Student: The target is a phosphohistidine phosphatase from Cytophagales, with this sequence: MKKLILIRHGKAQEAGNAEKDIDRTLTGTGFADSNRLGRALENKELFPDVIISSNAERAALTSNIIAEAVKYDSSQIRHNDMIYNASVRNLLDLVNNFKEVWDCVYIIGHNPSLSYLAEYLSNAEIGSVSPAGAVILRAEVEHWNEISKNTMYFENYYSPESMSNS

The starting design is a 68-residue minibinder: HSSEIVPLKIGKIVYAFEISPDGSVRMKKYYLYGAKAMDPKKERAELLKAAKKKGAPEKVIEFIKKLQ

Here is the predicted structure of the unmutated complex.
């Protein structure tokens, strides 16, 4: 059983508030929504063996907030700078090279590639993943290198709207 | 939940000021990749400057004034 949890970073400040796009940070809403997502994942007992994050500030912050909520050691978060500008193929290659001891992996990344990956893997009409949204995918496979087109089951989708009344 | 979060950034350190419904304030620091520790007196001064520039709530400004 392999689980892949695809997470879009929380709402970030608009362009122009930082000199470089990669340095745009979360809004207050982005912080709150990321915390709600982390609590939802904890309540569902969807604990990560590893958290892998884009090196963009908004993603790094989102991963730190979620890590705190799920009791994951933030110093163990793996930052992968290829995620920031990743194509779907780049993300698929990353997934195919996950360590076999990992059964549940979080990826914090960016649209549109994150949303496209979710639909590619599951053949489900998921649409655009919201900021601080999470797509829960699972596969009855032995190895991560078996993950490809339509090999994962779309289990659930959490968004700020679905979590706002808790 | 109804808490308000006011983020402030100084270099690669991000400060999340959480204002609870009862008006109390808590602060969390997030050290981003490559962040360097800052002298506490300089940190407080830079936070006050950033908070005033952003128009942060008075409760956040008062909280920052009391930092060590």
């Amino acid at each position: 059983m392999k689980k892949l949890i695809l997470i879009r970073h929380g709402k970030a400040q608009e362009a122009g508030n930082a000199e470089k796009d990669i340095d745009r940070t979360l809004t207050g809403t982005g912080f709150a929504d990321s915390n709600r997502l982390g609590r939802a994942l904890e309540n569902k007992e969807l604990f990560p063996d590893v958290i892998i994050s884009s090196n963009a500030e908004r993603a790094a912050l989102t991963s730190n907030i979620i890590a705190e909520a799920v009791k994951y050691d933030s110093s163990q978060i793996r930052h992968n700078d290829m995620i920031y500008n990743a194509s779907v193929r780049n993300l698929l290659d990353l997934v195919n090279n996950f360590k076999e001891v990992w059964d549940c992996v979080y990826i914090i990344g960016h649209n549109p590639s994150l949303s496209y990956l979710a639909e590619y893997l599951s053949n489900a009409e998921i649409g655009s993943v919201s900021p601080a949204g999470a797509v829960i995918l699972r596969a009855e496979v032995e190895h991560w290198n078996e993950i490809s087109k339509n090999t994962m089951y779309f289990e659930n989708y959490y968004s700020p709207e679905s979590m706002s009344n808790s | 939940h109804s808490s308000e979060i006011v983020p402030l950034k100084i270099g690669k350190i991000v400060y999340a000021f959480e204002i609870s419904p009862d008006g109390s304030v808590r602060m969390k620091k997030y050290y981003l990749y490559g962040a360097k520790a800052m002298d506490p007196k300089k940190e407080r001064a830079e936070l006050l400057k950033a908070a005033k520039k952003k128009g942060a709530p008075e409760k956040v400004i008062e909280f920052i004034k009391k930092l060590q």

How does it sit on the target?

Tutor: All structures and binding effects here are computed, with nothing measured. The binder lays its strands across a mostly helical surface. Its Ile5, Pro7, Val14 and Ala16 gather around target Phe31, while its Tyr30 rests on target Phe31, Leu61, Asn64 and Ile65. Binder Leu32 meets target Glu57 and Leu61, and binder Lys9 and Lys28 form salt bridges with target Glu57 and Glu68, respectively.

Student: Call the best design so far the template, against which each trial is judged. What does the binder swap Tyr33Phe do?

Tutor: It is predicted to be advantageous. Tyr33, in a loop, has no stable contact, whereas phenylalanine settles against target Asn55, Ala60 and His79. Losing the hydroxyl may make the ring easier to bury. Phe33 joins the template.

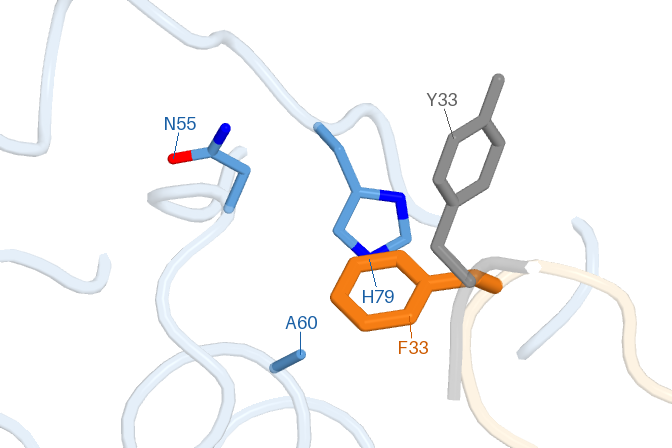
Tyr33Phe is shown with the old side chain gray, the new one orange, and target Asn55, Ala60 and His79 blue. Only one of the repeated predictions is pictured each time, with dashes for its possible hydrogen bonds; the text follows the consensus of the predictions, so the two can differ.

Student: What about Ala16Leu, Lys28Glu and Leu32Asn together?

Tutor: Predicted affinity decreases sharply, and the binder cannot be placed reliably. Glutamate could repel target Glu68, the lysine's partner, asparagine is a polar match for target Leu61, and leucine might crowd target Phe31. The trial cannot separate these effects, and the template stays.

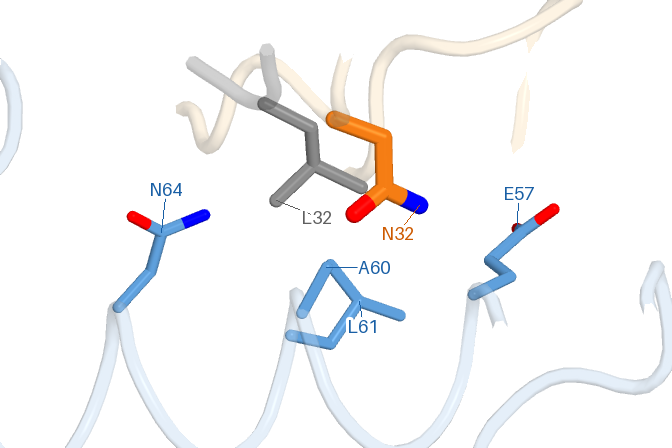
Leu32Asn is shown beside target Glu57, Ala60, Leu61 and Asn64.

Student: And Tyr30Asn alone?

Tutor: That is predicted to be very damaging. Tyr30, on the third strand, spans the target's hydrophobic patch of Phe31, Leu61 and Ile65. With asparagine no dependable binding mode emerges, probably because a short, polar side chain cannot cover that surface.

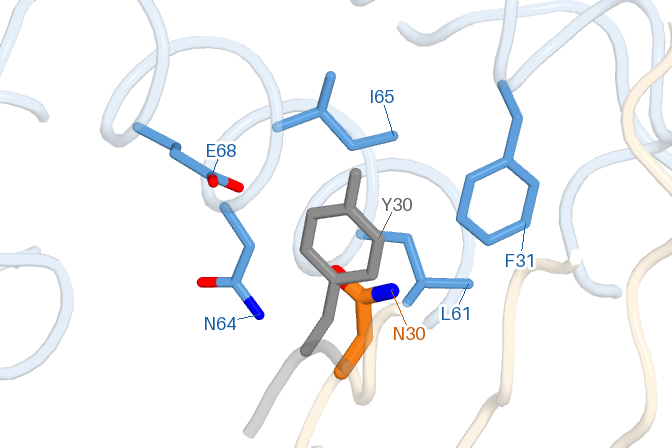
Tyr30Asn appears with target Phe31, Leu61, Asn64 and Ile65.

Student: How do Ile5Ser, Val14Tyr and Leu32Ser fare?

Tutor: The variant is expected to be a far weaker binder, and its placement is uncertain. In the template, Ile5 touches target Gly28, Phe31 and Ala32, while Val14 and Leu32 meet target Leu61. The serines remove nonpolar surface and tyrosine adds bulk, and either could hurt.

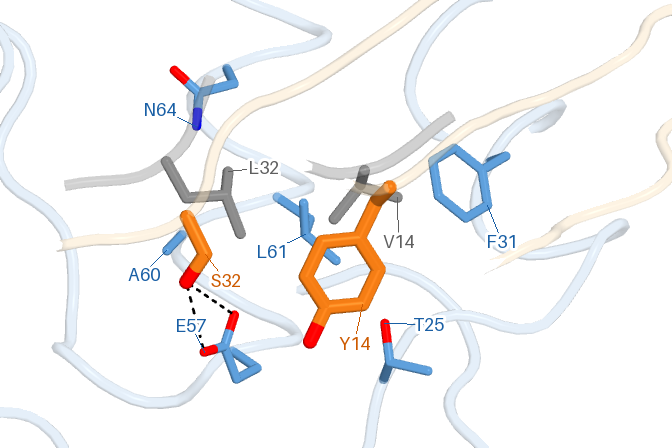
Val14Tyr and Leu32Ser are drawn with target Phe31, Glu57 and Leu61.

Student: What happens with Val14Ala, Arg26Thr and Lys29Ala?

Tutor: Predicted affinity increases greatly, and all three swaps enter the template. Alanine, on the second strand, touches target Leu61 as valine does. Binder positions 26 and 29 make no lasting contact before or after, so the contacts at these sites don't explain the gain. Elsewhere in the new template, Tyr30 hydrogen-bonds to target Glu68, and Leu32 reaches target Asn64.

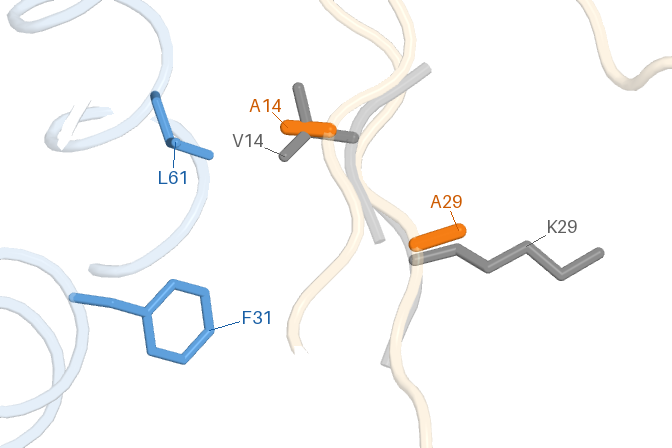
Val14Ala and Lys29Ala are shown with target Phe31 and Leu61.

Student: From there, what about Ile5Lys, Lys28Tyr and Phe33Leu?

Tutor: Together they are predicted to be very harmful, leaving no trustworthy model of the complex. Lysine brings charge where Ile5 lies against target Gly28 and Phe31, tyrosine cannot keep the salt bridge to target Glu68, and leucine removes the ring beside target His79. Any of these might contribute.

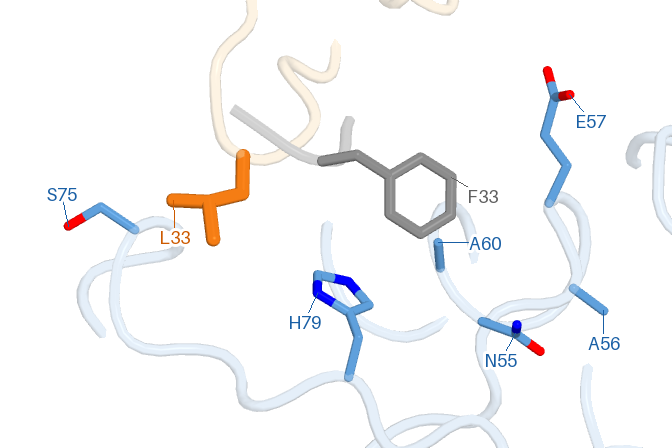
Phe33Leu, with the variant laid onto the template's pose, appears beside target Asn55, Ala60 and His79.

Student: And Lys9Trp, Ala16Ile and Lys28Gln?

Tutor: A much weaker binder is expected. Tryptophan, on the first strand, contacts target Thr25, Glu57 and Leu61 but gives up the salt bridge to Glu57. Isoleucine still meets target Phe31, while glutamine only grazes target Glu68. The lost charge pairs may outweigh the added nonpolar contact, though no swap is isolated.

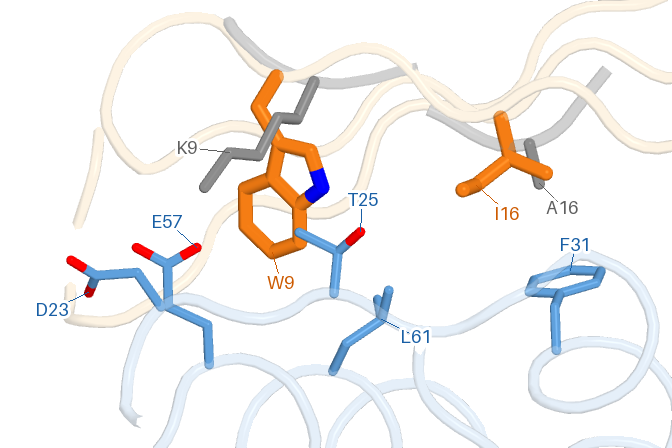
Lys9Trp and Ala16Ile are drawn with target Thr25, Phe31, Glu57 and Leu61.

Student: What does Leu32Tyr do by itself?

Tutor: Predicted affinity decreases steeply. Tyrosine keeps this loop's contacts with target Glu57 and Leu61 and adds a hydrogen bond to Glu57, but loses target Asn64. The new bond apparently cannot make up for a poorer fit.

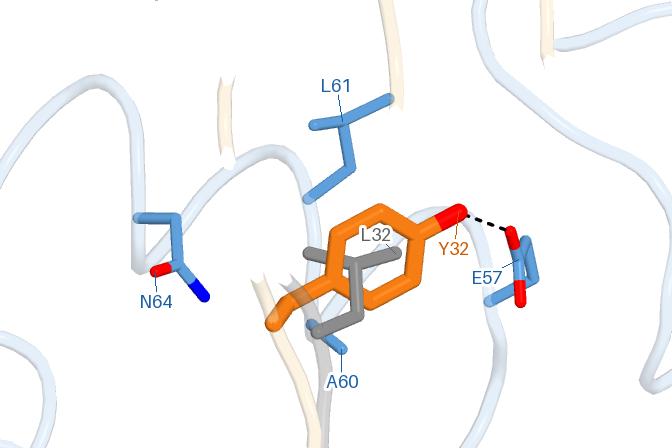
Leu32Tyr appears beside target Glu57, Leu61 and Asn64.

Student: How about Lys12Tyr, Tyr30Ala and Phe33His?

Tutor: This trial is predicted to be severely damaging, with no clear docking arrangement. The template's Lys12 forms salt bridges with target Asp23 and Glu57, which tyrosine cannot do. Alanine strips the ring from the hydrophobic patch, and histidine makes binder position 33 more polar. Their shares of the loss are unknown.

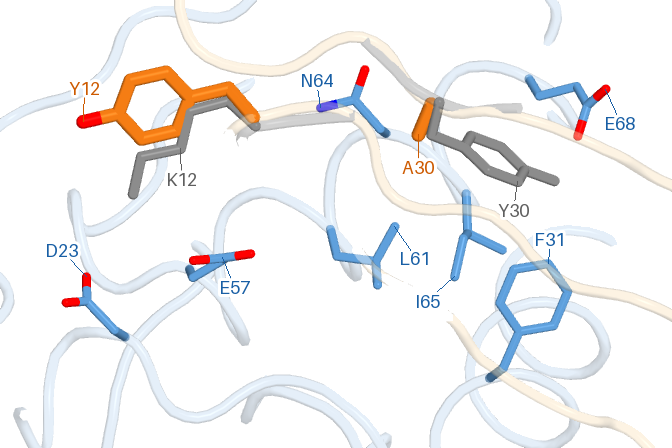
Tyr30Ala and Lys12Tyr, with the variant laid onto the template's pose, are shown with target Asp23, Phe31, Glu57 and Leu61.

Student: What comes of Lys9Ala, Lys28Arg and Tyr30Glu?

Tutor: They are predicted to be highly harmful, and where the binder would sit is unclear. Arginine keeps the positive charge that pairs with target Glu68, but alanine cannot pair with target Glu57. Glutamate would put an acid on the hydrophobic patch near target Glu68, a plausible mismatch.

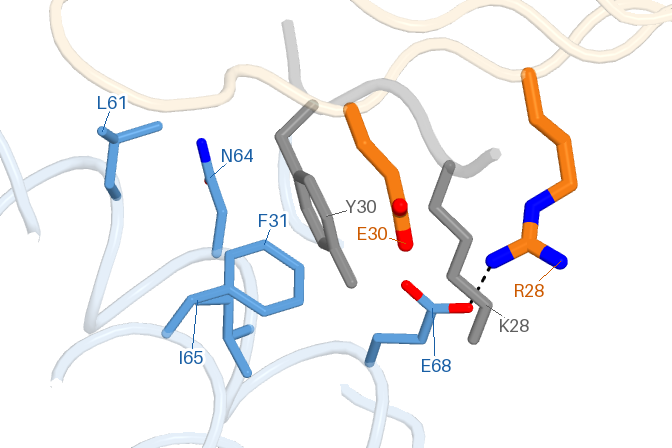
Tyr30Glu and Lys28Arg are drawn with target Phe31, Leu61, Ile65 and Glu68.

Student: And Pro7Val, Ala14Val and Tyr30Asn?

Tutor: Predicted affinity decreases by a wide margin. Proline rests on target Gly28, whereas its replacement only brushes that residue and nearby loops. Val14 still meets target Leu61. Asparagine keeps target Phe31 and Leu61 but loses Asn64, Ile65 and the hydrogen bond to Glu68, which may account for part of the drop.

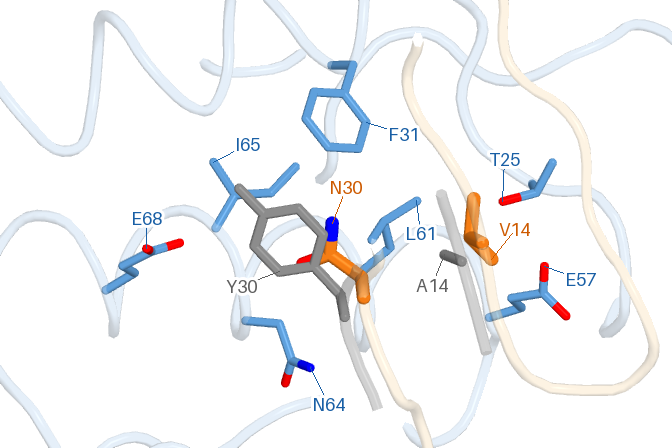
Tyr30Asn and Ala14Val appear with target Phe31, Leu61, Asn64, Ile65 and Glu68.

Student: What is the effect of Leu32Phe?

Tutor: It is expected to give a far weaker binder. Leucine fits against target Glu57, Leu61 and Asn64, while the phenylalanine variant finds no convincing position. Taken with the tyrosine result, this suggests that aromatic rings fit poorly here.

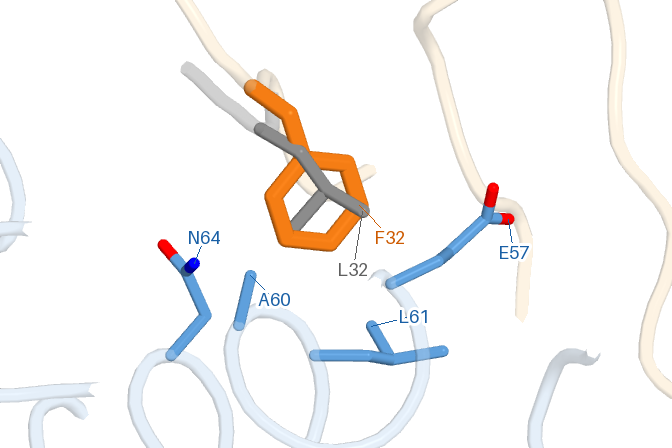
Leu32Phe is shown beside target Glu57, Leu61 and Asn64.

Student: And Phe33Leu on its own?

Tutor: It is predicted to be strongly damaging. Leucine retains target His79 but loses Asn55 and Ala60, and the binder's neighbouring Leu32 slips off target Asn64. Being hydrophobic seems insufficient without the ring's reach.

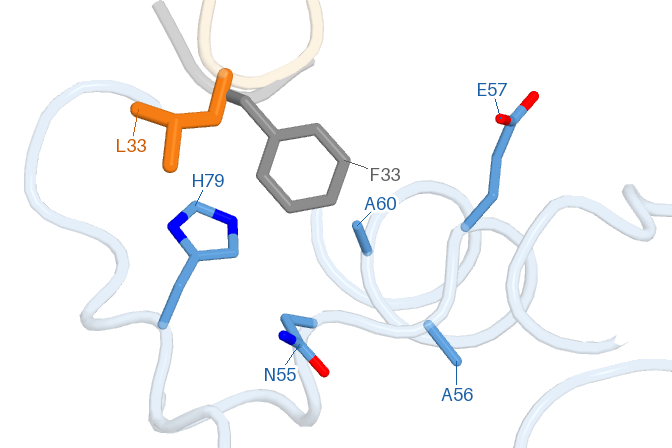
Phe33Leu is drawn with target Asn55, Ala60 and His79.

Student: How does Phe33Ile compare with the template?

Tutor: Predicted affinity again decreases greatly. Isoleucine also keeps only target His79. In addition, binder Leu32 loses target Asn64, and binder Lys12 loses its salt bridge to target Glu57. The phenyl ring may help seat other parts of the interface.

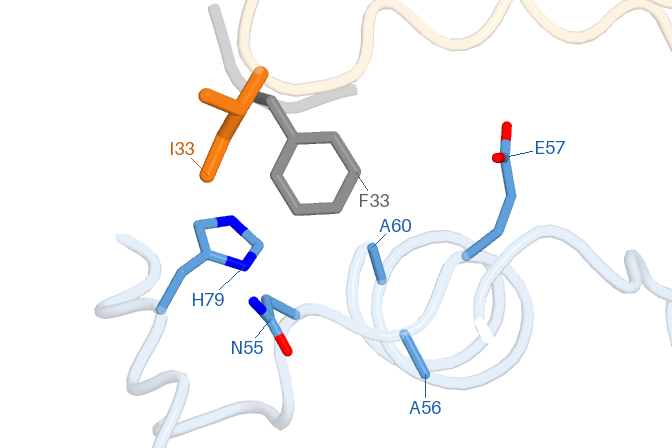
Phe33Ile appears beside target Asn55, Ala60 and His79.

Student: What about Tyr30Leu?

Tutor: That swap is predicted to be very harmful. Leucine holds on to target Leu61 and Ile65 but gives up Phe31, Asn64 and the hydrogen bond to Glu68. The site appears to favor tyrosine's broad ring, and perhaps its hydroxyl too.

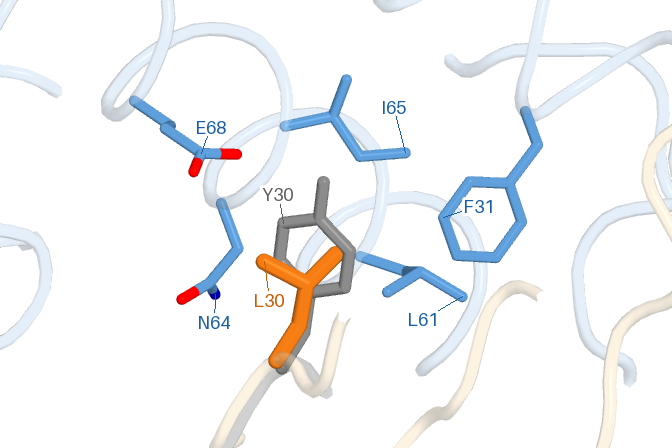
Tyr30Leu is shown with target Phe31, Leu61, Asn64, Ile65 and Glu68.

Student: What does Ala14Val do alone?

Tutor: The result is expected to be a much weaker binder. Valine touches target Phe31 as well as Leu61, so more contact need not be better. This reversal isolates alanine as valuable in the template, perhaps because a smaller side chain lets the strands settle more favorably.

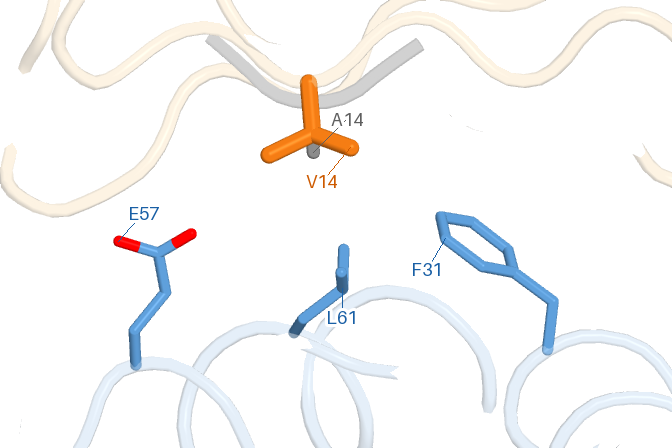
Ala14Val is drawn beside target Phe31, Glu57 and Leu61.

Student: And Leu32Met?

Tutor: Predicted affinity decreases substantially. Methionine keeps target Leu61 and picks up Ala60, but leaves Glu57 and Asn64. Leucine's compact, branched shape seems to suit this spot better than either a flexible chain or a ring.

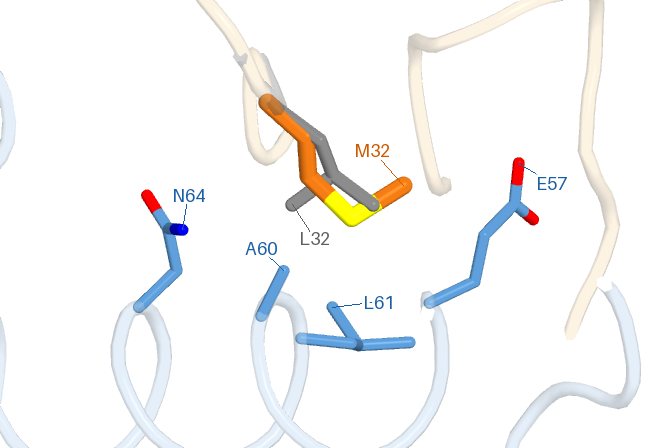
Leu32Met appears with target Glu57, Ala60, Leu61 and Asn64.

Student: How does Phe33His fare alone?

Tutor: It is predicted to be highly damaging. Histidine contacts target His79 but not Asn55 or Ala60. Although aromatic, it is smaller and more polar than phenylalanine. Alongside tyrosine, leucine and isoleucine, it points to a preference for a fully nonpolar ring.

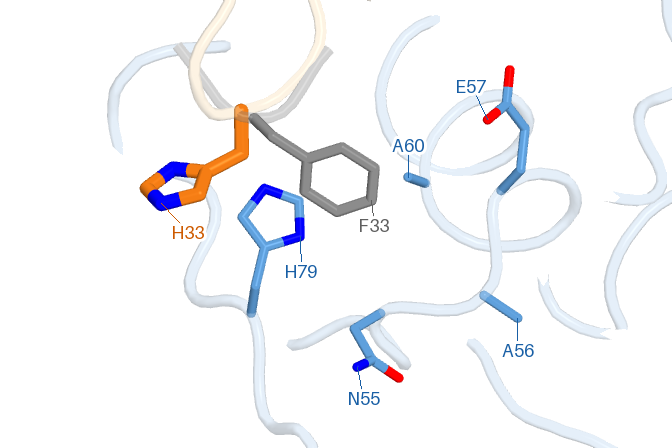
Phe33His is shown beside target Asn55, Ala60 and His79.

Student: What happens with Lys12Val?

Tutor: It is predicted to be tolerated, with essentially no change, and the template keeps lysine. Valine loses this loop's salt bridges to target Asp23 and Glu57 and only skims Glu57. Those charge pairs may be exposed enough to water that they add little.

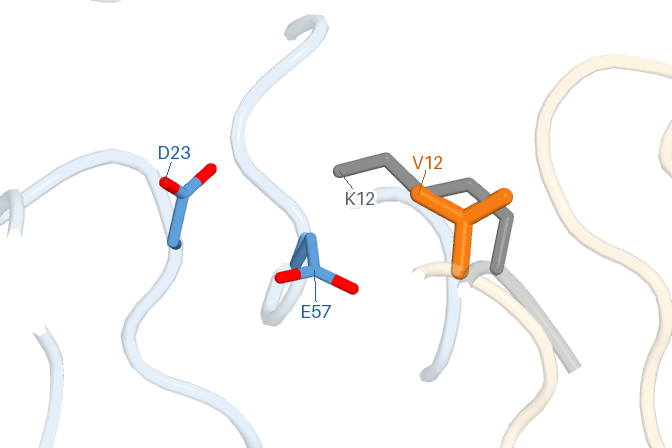
Lys12Val is drawn with target Asp23 and Glu57.

Student: Which design is best overall?

Tutor: The template carrying Tyr33Phe, Val14Ala, Arg26Thr and Lys29Ala is expected to be a far stronger binder than the start, and its interface is modelled with confidence. Its sequence is: HSSEIVPLKIGKIAYAFEISPDGSVTMKAYYLFGAKAMDPKKERAELLKAAKKKGAPEKVIEFIKKLQ

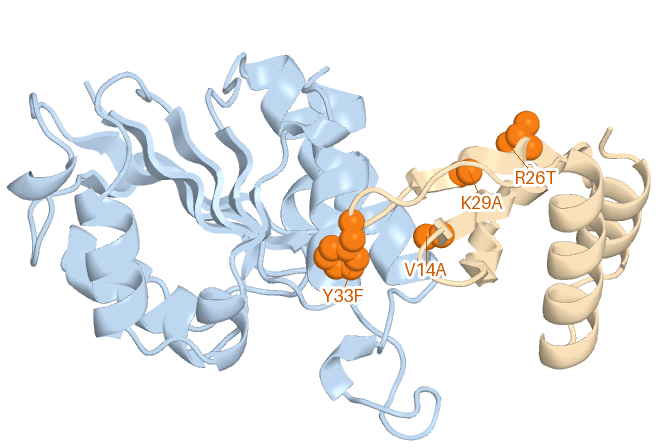
The whole final complex shows the target in pale blue and the binder in pale orange, with side chains that differ from the start as orange spheres.

Student: So what does this target want from a binder?

Tutor: The predictions favor closely fitted side chains around target Phe31 and Leu61. On the binder, that means tyrosine at 30 to span the patch and reach target Glu68, leucine at 32, and a small alanine at 14. Phenylalanine at 33 extends the interface to target Asn55, Ala60 and His79.

They also support keeping the binder's nonpolar Ile5, Pro7 and Ala16, and its Lys9 and Lys28 opposite target Glu57 and Glu68, although these positions change only alongside other swaps. The salt bridges of binder Lys12 look dispensable.

The binder swaps to avoid, by these predictions, are smaller or acidic residues at 30, rings or methionine at 32, aliphatic chains or polar rings at 33, and extra bulk at 14.